# Antibody variants at the surface of Bordetella GreAB

The target is the Bordetella transcription elongation factor GreAB, possibly a single domain of it. The site is a patch of loops, strands and short helical stretches, where charged side chains lie among prolines and aliphatic residues.

Target sequence: MSASHTERIFSELDRVRIERLAARFPTPDGLPHAVLEGFDEGDFLMPSDIPSDVVTVNSRLLVRDQDGAEREITICYPSEADAPKGFISVLSPVGGHLLGHRVGATVSWVDASGTPATLHIEALLFQPEASGELAL

Starting antibody Fv, VH and VL: VH: EVQLVQSGAEVKKPGESLKISCKGSGYNFISRSIGWVRQMPGKGLEWMGIILIFYSRIRYSPSFQGQVTISADKSITTAYLQWSSLKASDTAMYYCARVSIVLELLSVDLWGQGTLVTVSS VL: DIVMTQTPLSSPVTLGQPASISCRSSQSLFNQYRSTRLSWLQQRPGQPPRLLIYEARHRDSGVPDRFSGSGAGTDFTLKISRVEAEDVGVYYCMQLYELPYTFGGGTKVEIK

Backbone model:
Amino acid sequence: MSASHTERIFSELDRVRIERLAARFPTPDGLPHAVLEGFDEGDFLMPSDIPSDVVTVNSRLLVRDQDGAEREITICYPSEADAPKGFISVLSPVGGHLLGHRVGATVSWVDASGTPATLHIEALLFQPEASGELAL
Amino acid sequence: EVQLVQSGAEVKKPGESLKISCKGSGYNFISRSIGWVRQMPGKGLEWMGIILIFYSRIRYSPSFQGQVTISADKSITTAYLQWSSLKASDTAMYYCARVSIVLELLSVDLWGQGTLVTVSS
Amino acid sequence: DIVMTQTPLSSPVTLGQPASISCRSSQSLFNQYRSTRLSWLQQRPGQPPRLLIYEARHRDSGVPDRFSGSGAGTDFTLKISRVEAEDVGVYYCMQLYELPYTFGGGTKVEIK
Repeated sequence: MSASHTERIFSELDRVRIERLAARFPTPDGLPHAVLEGFDEGDFLMPSDIPSDVVTVNSRLLVRDQDGAEREITICYPSEADAPKGFISVLSPVGGHLLGHRVGATVSWVDASGTPATLHIEALLFQPEASGELAL
Repeated sequence: EVQLVQSGAEVKKPGESLKISCKGSGYNFISRSIGWVRQMPGKGLEWMGIILIFYSRIRYSPSFQGQVTISADKSITTAYLQWSSLKASDTAMYYCARVSIVLELLSVDLWGQGTLVTVSS
Repeated sequence: DIVMTQTPLSSPVTLGQPASISCRSSQSLFNQYRSTRLSWLQQRPGQPPRLLIYEARHRDSGVPDRFSGSGAGTDFTLKISRVEAEDVGVYYCMQLYELPYTFGGGTKVEIK
């Protein structure tokens, strides 16, 4: 984990929604959701103040794994999650560790199997805050 | 080029020790896990255990706990399966397999060629 | 441990005809992130297992589109739309929901 408070930025709107959802959907193992731990590491801004290169909920992004494979994913709320189609729940380890980082960041964590996972954020293809599409 | 290459076939007697190997190449070895699978002659597949390479954490299936030792050497990208005292019932084909989680998608996407272990007097 | 029950044990098929293999888990393999932890493996005679399908329905790279997976929760199906000679072998379902991972008993597909 290379992130610091000054490097992660979250939408206050996303924060409120995520905290509500996390209370309803505890992790399978009882450990804290990765996204909630990330909130301790960053700053919260109103949606209109979010830099256009920050990963937010409903952002679509291009990522590269440590083997060099590129994939398009969308970070989404749990009801819309469909990992095989690239819709990754913000409550998941992947979604929770990506949220709040900027294009160009490399994010590392320990995956569900207990091994290090690494993703590089290549591009942000769509950000609701920048486009004005702040869906509920 | 991405592959798991296992050590060659072994013929052993009951009571002997054995350590077989599984070398991963062409990918980031420590970022993935290696599982071991037994296939007794004419039978199906049995999960033996897994090593989470980065932290060297091992999880055995209950029926194999205490029966084998799983380990790895990160410096030569190799995982091992080891018996301190072989039994005739250990005669089987042993596979290593890579376990991957990519974007929450878990799969066992790469398999070694197998190591046949024959234990007989 | 999650028990995986696979049927049939043997599936002799005429070349070019479909085959269908069923797998049932003793508990749901669908997690809170909407991931289904079920894979299908093929083992040709004398060869190691090979990943065919992951996440219940997604073909691994290089797997022909005549293979398809379906199902959710506890009931899963692997279909081969038109069986070819190279499809002879044993097929296993495998749950990846929790350790220890477990396999179905296998289904032998053979040309009659």

Numbering is sequential along each chain; binder residues are labelled VH or VL, and unlabelled residues belong to the target. Nothing was assayed, so all structures and effects on binding are model predictions.

In the starting complex, VH CDR-H3 reached from Arg71 and Leu119 across to Ala83 and Val94. CDR-H2 lay along Ser113 to Pro116, CDR-H1 met Asp67, and the VL loops covered Pro28, Pro84 and Leu91 to Pro93. Each trial was built on and compared with the baseline, the best design up to that point.

## 1. VL H58V

VL H58V, in CDR-L2, gave a predicted gain. Histidine and valine both rested against Pro84, but a compact nonpolar side chain may suit the proline ring better. Elsewhere, VH Leu103 picked up a contact with Val63, which may also have contributed. The change entered the baseline.

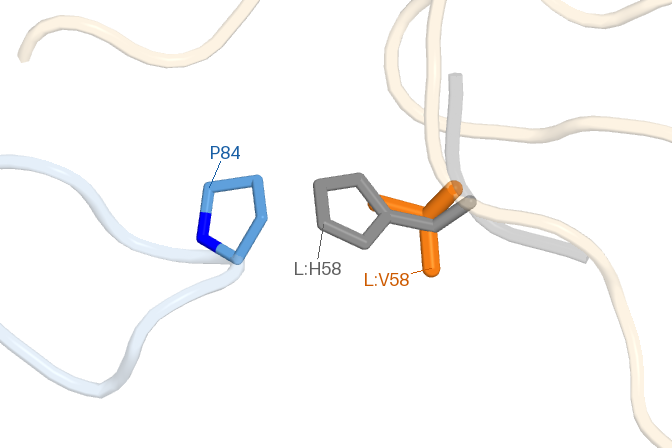
VL H58V beside Pro84, with the old side chain in gray, the new one in orange and target residues in blue. Each close-up shows one of several predicted models, with close polar atoms joined by dashes; the text counts only contacts that most of the models share.

## 2. VL R57E

VL R57E was predicted to impair binding severely and was dropped. This CDR-L2 arginine had formed a salt bridge with Asp82, and the variant could not be placed reliably on the target. Repulsion between the new carboxylate and Asp82 is a plausible cause, beyond the simple loss of an ion pair.

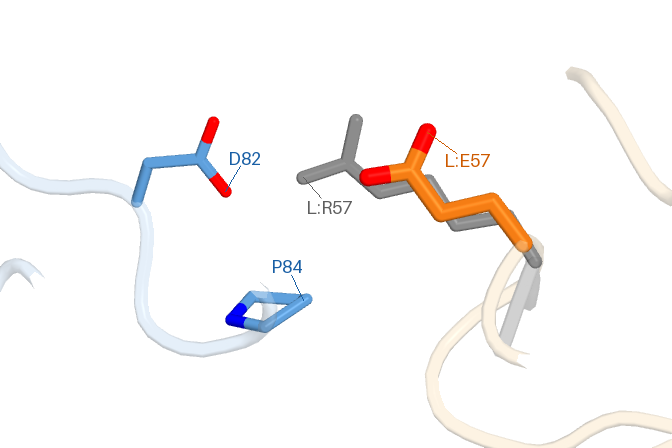
VL R57E with Asp82 and Pro84.

## 3. VH E104V

In CDR-H3, VH E104V produced a large predicted loss and was rejected. The glutamate had lain against Ser92 and Val94 and hydrogen-bonded to the Val94 backbone. No dependable pose emerged for the variant, but valine is shorter and has no side-chain acceptor, so it presumably could not replace that polar anchor.

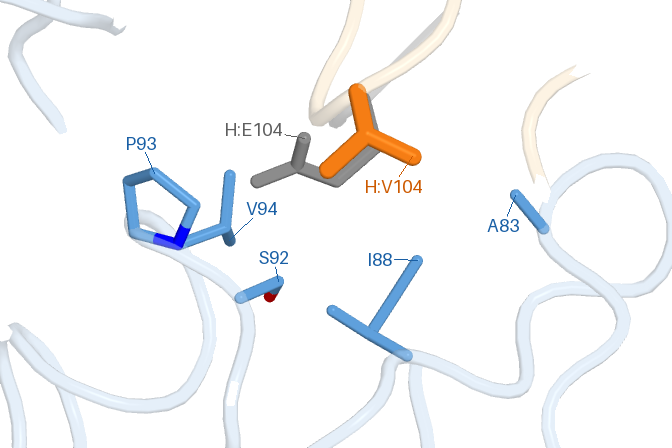
VH E104V near Ile88, Ser92, Pro93 and Val94.

## 4. VH R32H and VL R34V

Together, VH R32H and VL R34V were predicted to be neutral, and neither was kept. In CDR-H1, the salt bridge to Asp67 became a hydrogen bond with some packing. In CDR-L1, valine touched Ala83 where arginine had contacted Ala81 and bonded to its backbone. VH Leu103 also lost Val63. The new contacts may have roughly compensated for the old.

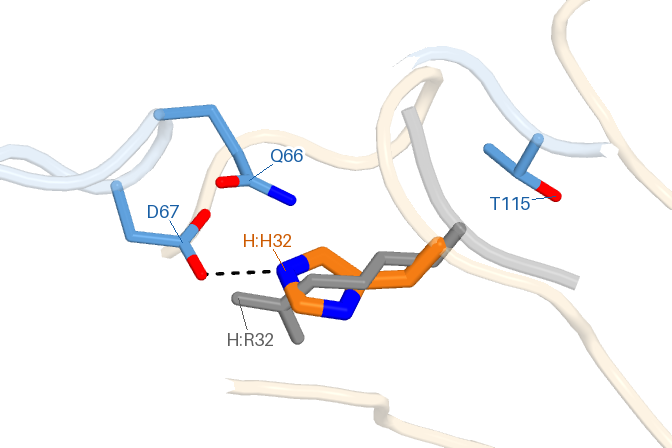
VH R32H with Gln66, Asp67 and Thr115.

## 5. VH F54M and VL Y33H

Pairing VH F54M with VL Y33H was predicted to be strongly deleterious, so the baseline stood. The CDR-H2 phenylalanine had covered Pro116, while the CDR-L1 tyrosine had spanned Leu91, Ser92 and Pro93. Large aromatic rings often sit well on prolines, and flexible methionine or smaller histidine may cover them less well. The variant's pose was uncertain, and neither change can be blamed alone.

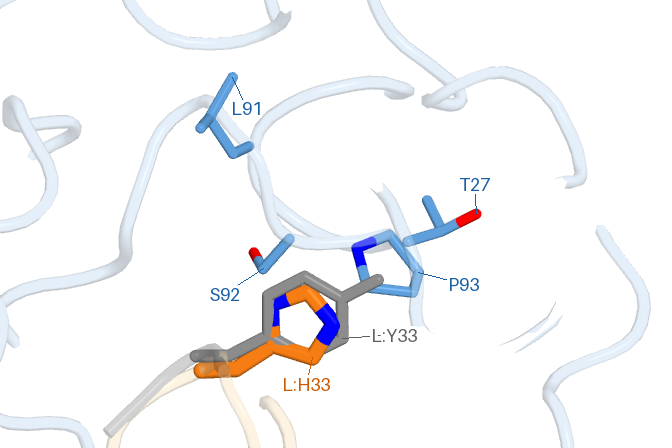
VL Y33H beside Thr27, Leu91, Ser92 and Pro93.

## 6. VL R34L

VL R34L left predicted binding about the same and was not adopted. Leucine gave up the arginine's packing and hydrogen bond at Ala81 and only grazed Ala83. Its neighbours may have made up the difference, since VL Gln32 gained Phe25 and VL Tyr33 gained Thr27 and Pro28.

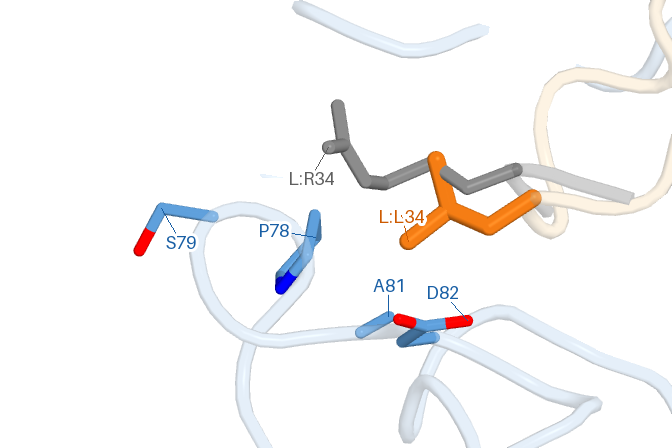
VL R34L near Pro78, Ser79, Ala81 and Asp82.

## 7. VH I101D and VH L103W

Two CDR-H3 changes, VH I101D and VH L103W, brought a predicted loss and were discarded. The isoleucine had only brushed Asp111 and Ser113, whereas aspartate put a negative charge close to Asp111. Tryptophan retained the leucine's contacts with Val63, Arg71 and Leu119 but exchanged Ile73 for Asp65, and VH Val102 came away from Arg71. Charge repulsion, excess bulk or both could account for the result.

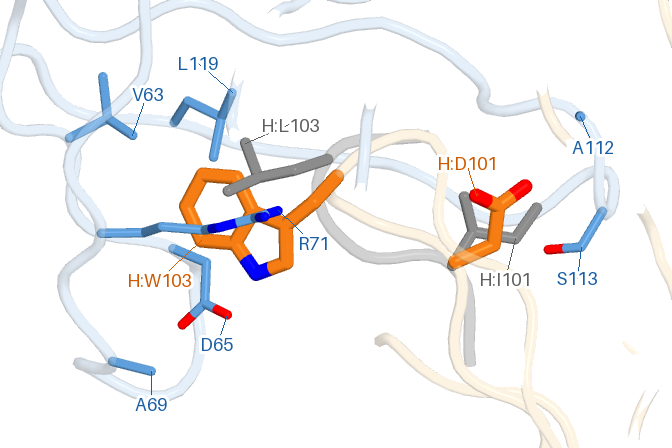
VH L103W and VH I101D with Val63, Asp65, Arg71, Ser113 and Leu119.

## 8. VH R32L and VH V102F

VH R32L with VH V102F was predicted to impair binding greatly, and both were set aside. Leucine forfeited the Asp67 salt bridge for a glancing contact with Thr115. Phenylalanine lay against Asp65 where valine had met Arg71. One target carboxylate thus lost its partner while another acquired a nonpolar neighbour, and either could have been costly.

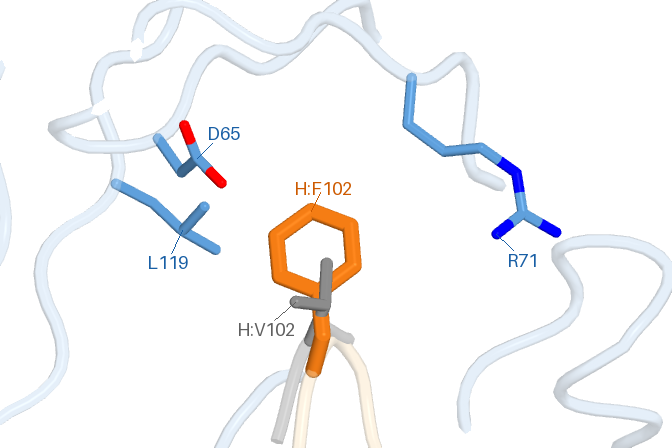
VH V102F beside Asp65, Arg71 and Leu119.

## 9. VH Y55A and VL R34G

VH Y55A and VL R34G were jointly predicted to be beneficial, and both joined the baseline. In CDR-H2, tyrosine had contacted Val110 and Gly114, while alanine just reached Gly114; nearby, VH Arg57 gained a hydrogen bond to the Ala112 backbone. In CDR-L1, glycine replaced the Ala81 contacts with a main-chain hydrogen bond to the backbone of Ala83.

Smaller residues may have let the loops settle into these bonds, outweighing the contacts lost between VH Leu103 and Ile73 and between VL Gln32 and Pro28. The credit cannot be divided between the changes.

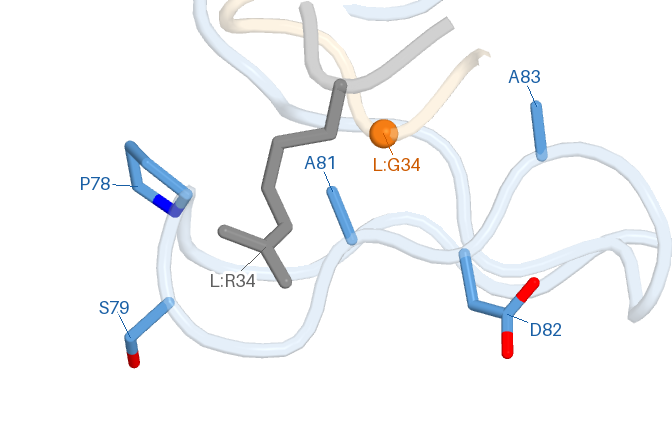
VL R34G with Ala81, Asp82 and Ala83.

## 10. VH E104Q and VL R57S

The combination of VH E104Q and VL R57S was predicted to be neutral and was not carried forward. Glutamine preserved the packing against Ser92 and Val94 and the bond to the Val94 backbone, suggesting that this position needs reach and hydrogen bonding more than charge.

Serine made no lasting contact, removing both the Asp82 salt bridge and the arginine's proximity to positively charged Lys85. Those effects may have cancelled, and serine, unlike the glutamate of trial 2, would not repel Asp82.

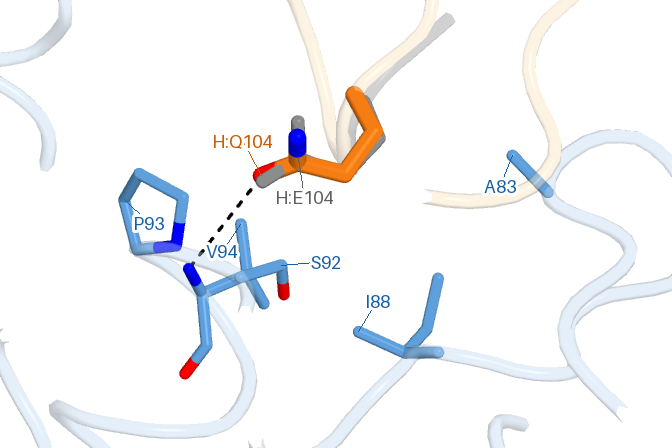
VH E104Q near Ile88, Ser92, Pro93 and Val94.

## 11. VH N28R and VH L105H

A predicted loss followed VH N28R and VH L105H, leaving the baseline unchanged. In CDR-H1, arginine reached Gln66 where asparagine had had no consistent partner. In CDR-H3, histidine kept the leucine's packing against Ala83 and Pro84 and added a bond to the Ala83 backbone. VL Arg57 also no longer sat near Lys85. These apparently favourable contacts do not explain the loss, although burying polar groups may have carried a cost.

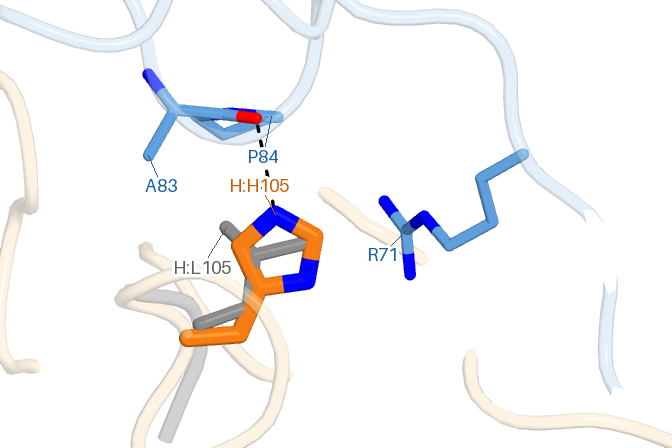
VH L105H with Arg71, Ala83 and Pro84.

## 12. VH I30M

VH I30M made no appreciable difference to predicted binding and was not retained. Both side chains merely skimmed Pro116, as would fit a CDR-H1 position at the rim of the interface.

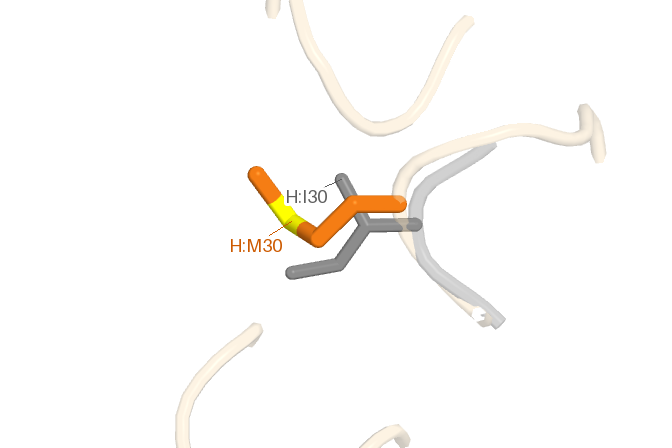
VH I30M, with no target residue close enough to be drawn.

## 13. VH L52F

VH L52F was predicted to improve binding and became part of the baseline. Both residues packed against Ser113 from CDR-H2, while in the variant VH Leu103 also recovered Ile73. The flat ring may fit this target loop more fully or help seat CDR-H3, though its own unchanged partner leaves the mechanism open.

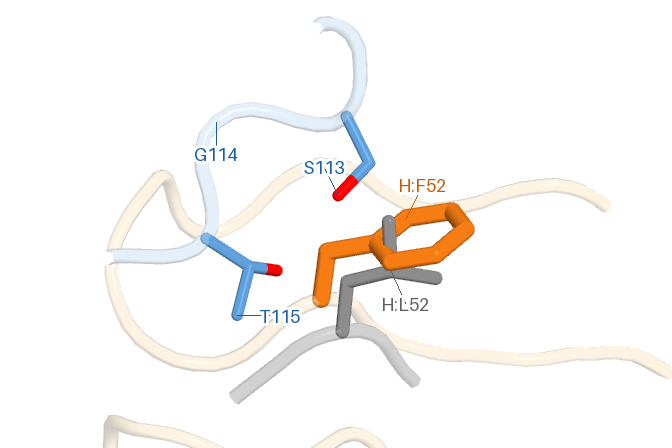
VH L52F beside Ser113, Gly114 and Thr115.

## 14. VH R32E and VL Y33M

VH R32E with VL Y33M gave a large predicted loss and was rejected. Glutamate lost the Asp67 salt bridge and found no stable contact. Methionine touched only Ser92, where tyrosine had also covered Pro28, Leu91 and Pro93. VH Glu104 gained Ile88, but VH Leu103 lost Val63 and Ile73, and VL Gln32 lost a bond to the Pro26 backbone. Charge reversal, removal of the ring or both may have unsettled the wider interface.

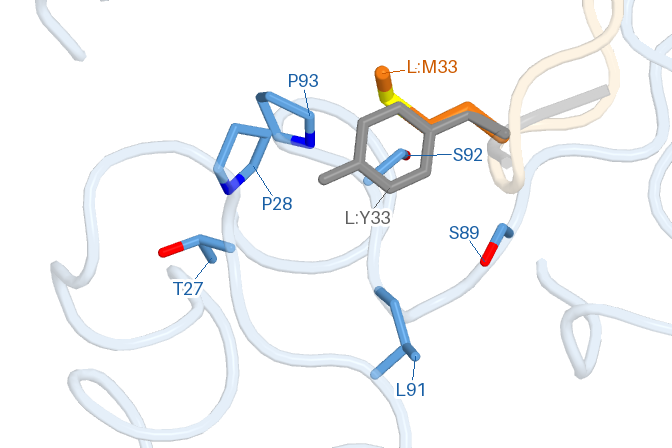
VL Y33M with Pro28, Leu91, Ser92 and Pro93.

## The final design and what the target favours

The best design came from trial 13 and carried VH L52F, VH Y55A, VL R34G and VL H58V. It showed a large predicted gain over the start, with a confidently modelled interface.

Final sequence: VH: EVQLVQSGAEVKKPGESLKISCKGSGYNFISRSIGWVRQMPGKGLEWMGIIFIFASRIRYSPSFQGQVTISADKSITTAYLQWSSLKASDTAMYYCARVSIVLELLSVDLWGQGTLVTVSS VL: DIVMTQTPLSSPVTLGQPASISCRSSQSLFNQYGSTRLSWLQQRPGQPPRLLIYEARVRDSGVPDRFSGSGAGTDFTLKISRVEAEDVGVYYCMQLYELPYTFGGGTKVEIK

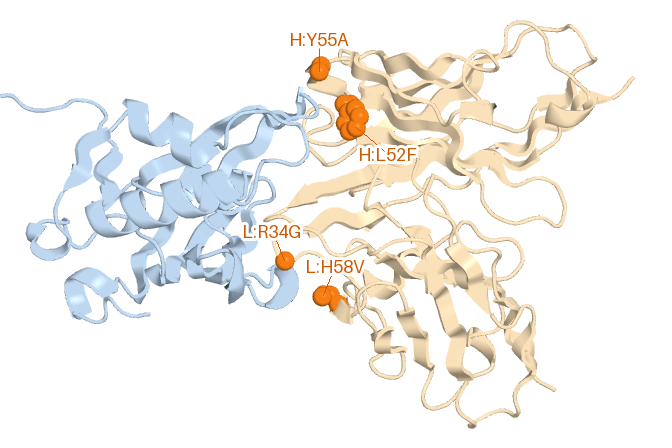
The final complex, with the target in pale blue, the binder in pale orange and side chains that differ from the start as orange spheres.

The predictions favour a CDR-H3 with a polar anchor between aliphatic residues. VH position 104 suits glutamate, or apparently glutamine, bonded to the Val94 backbone. On either side, VH Leu103 covers Val63, Arg71, Ile73 and Leu119, and VH Leu105 covers Ala83 and Pro84. Around this core, the preferred designs kept VL Tyr33 and VH Phe54 against prolines and a hydrogen-bond donor for Asp67 at VH position 32. Support for the leucines, those rings and that donor comes only from paired changes.

The predictions also favour valine at VL position 58 against Pro84, phenylalanine at VH position 52 against Ser113, and the small pair VH Ala55 and VL Gly34 near the target backbone. They argue against a short nonpolar residue at VH position 104 and an acid at VL position 57 facing Asp82. Less certainly, they discourage acids near Asp67 or Asp111 and bulky aromatics at VH positions 102 and 103.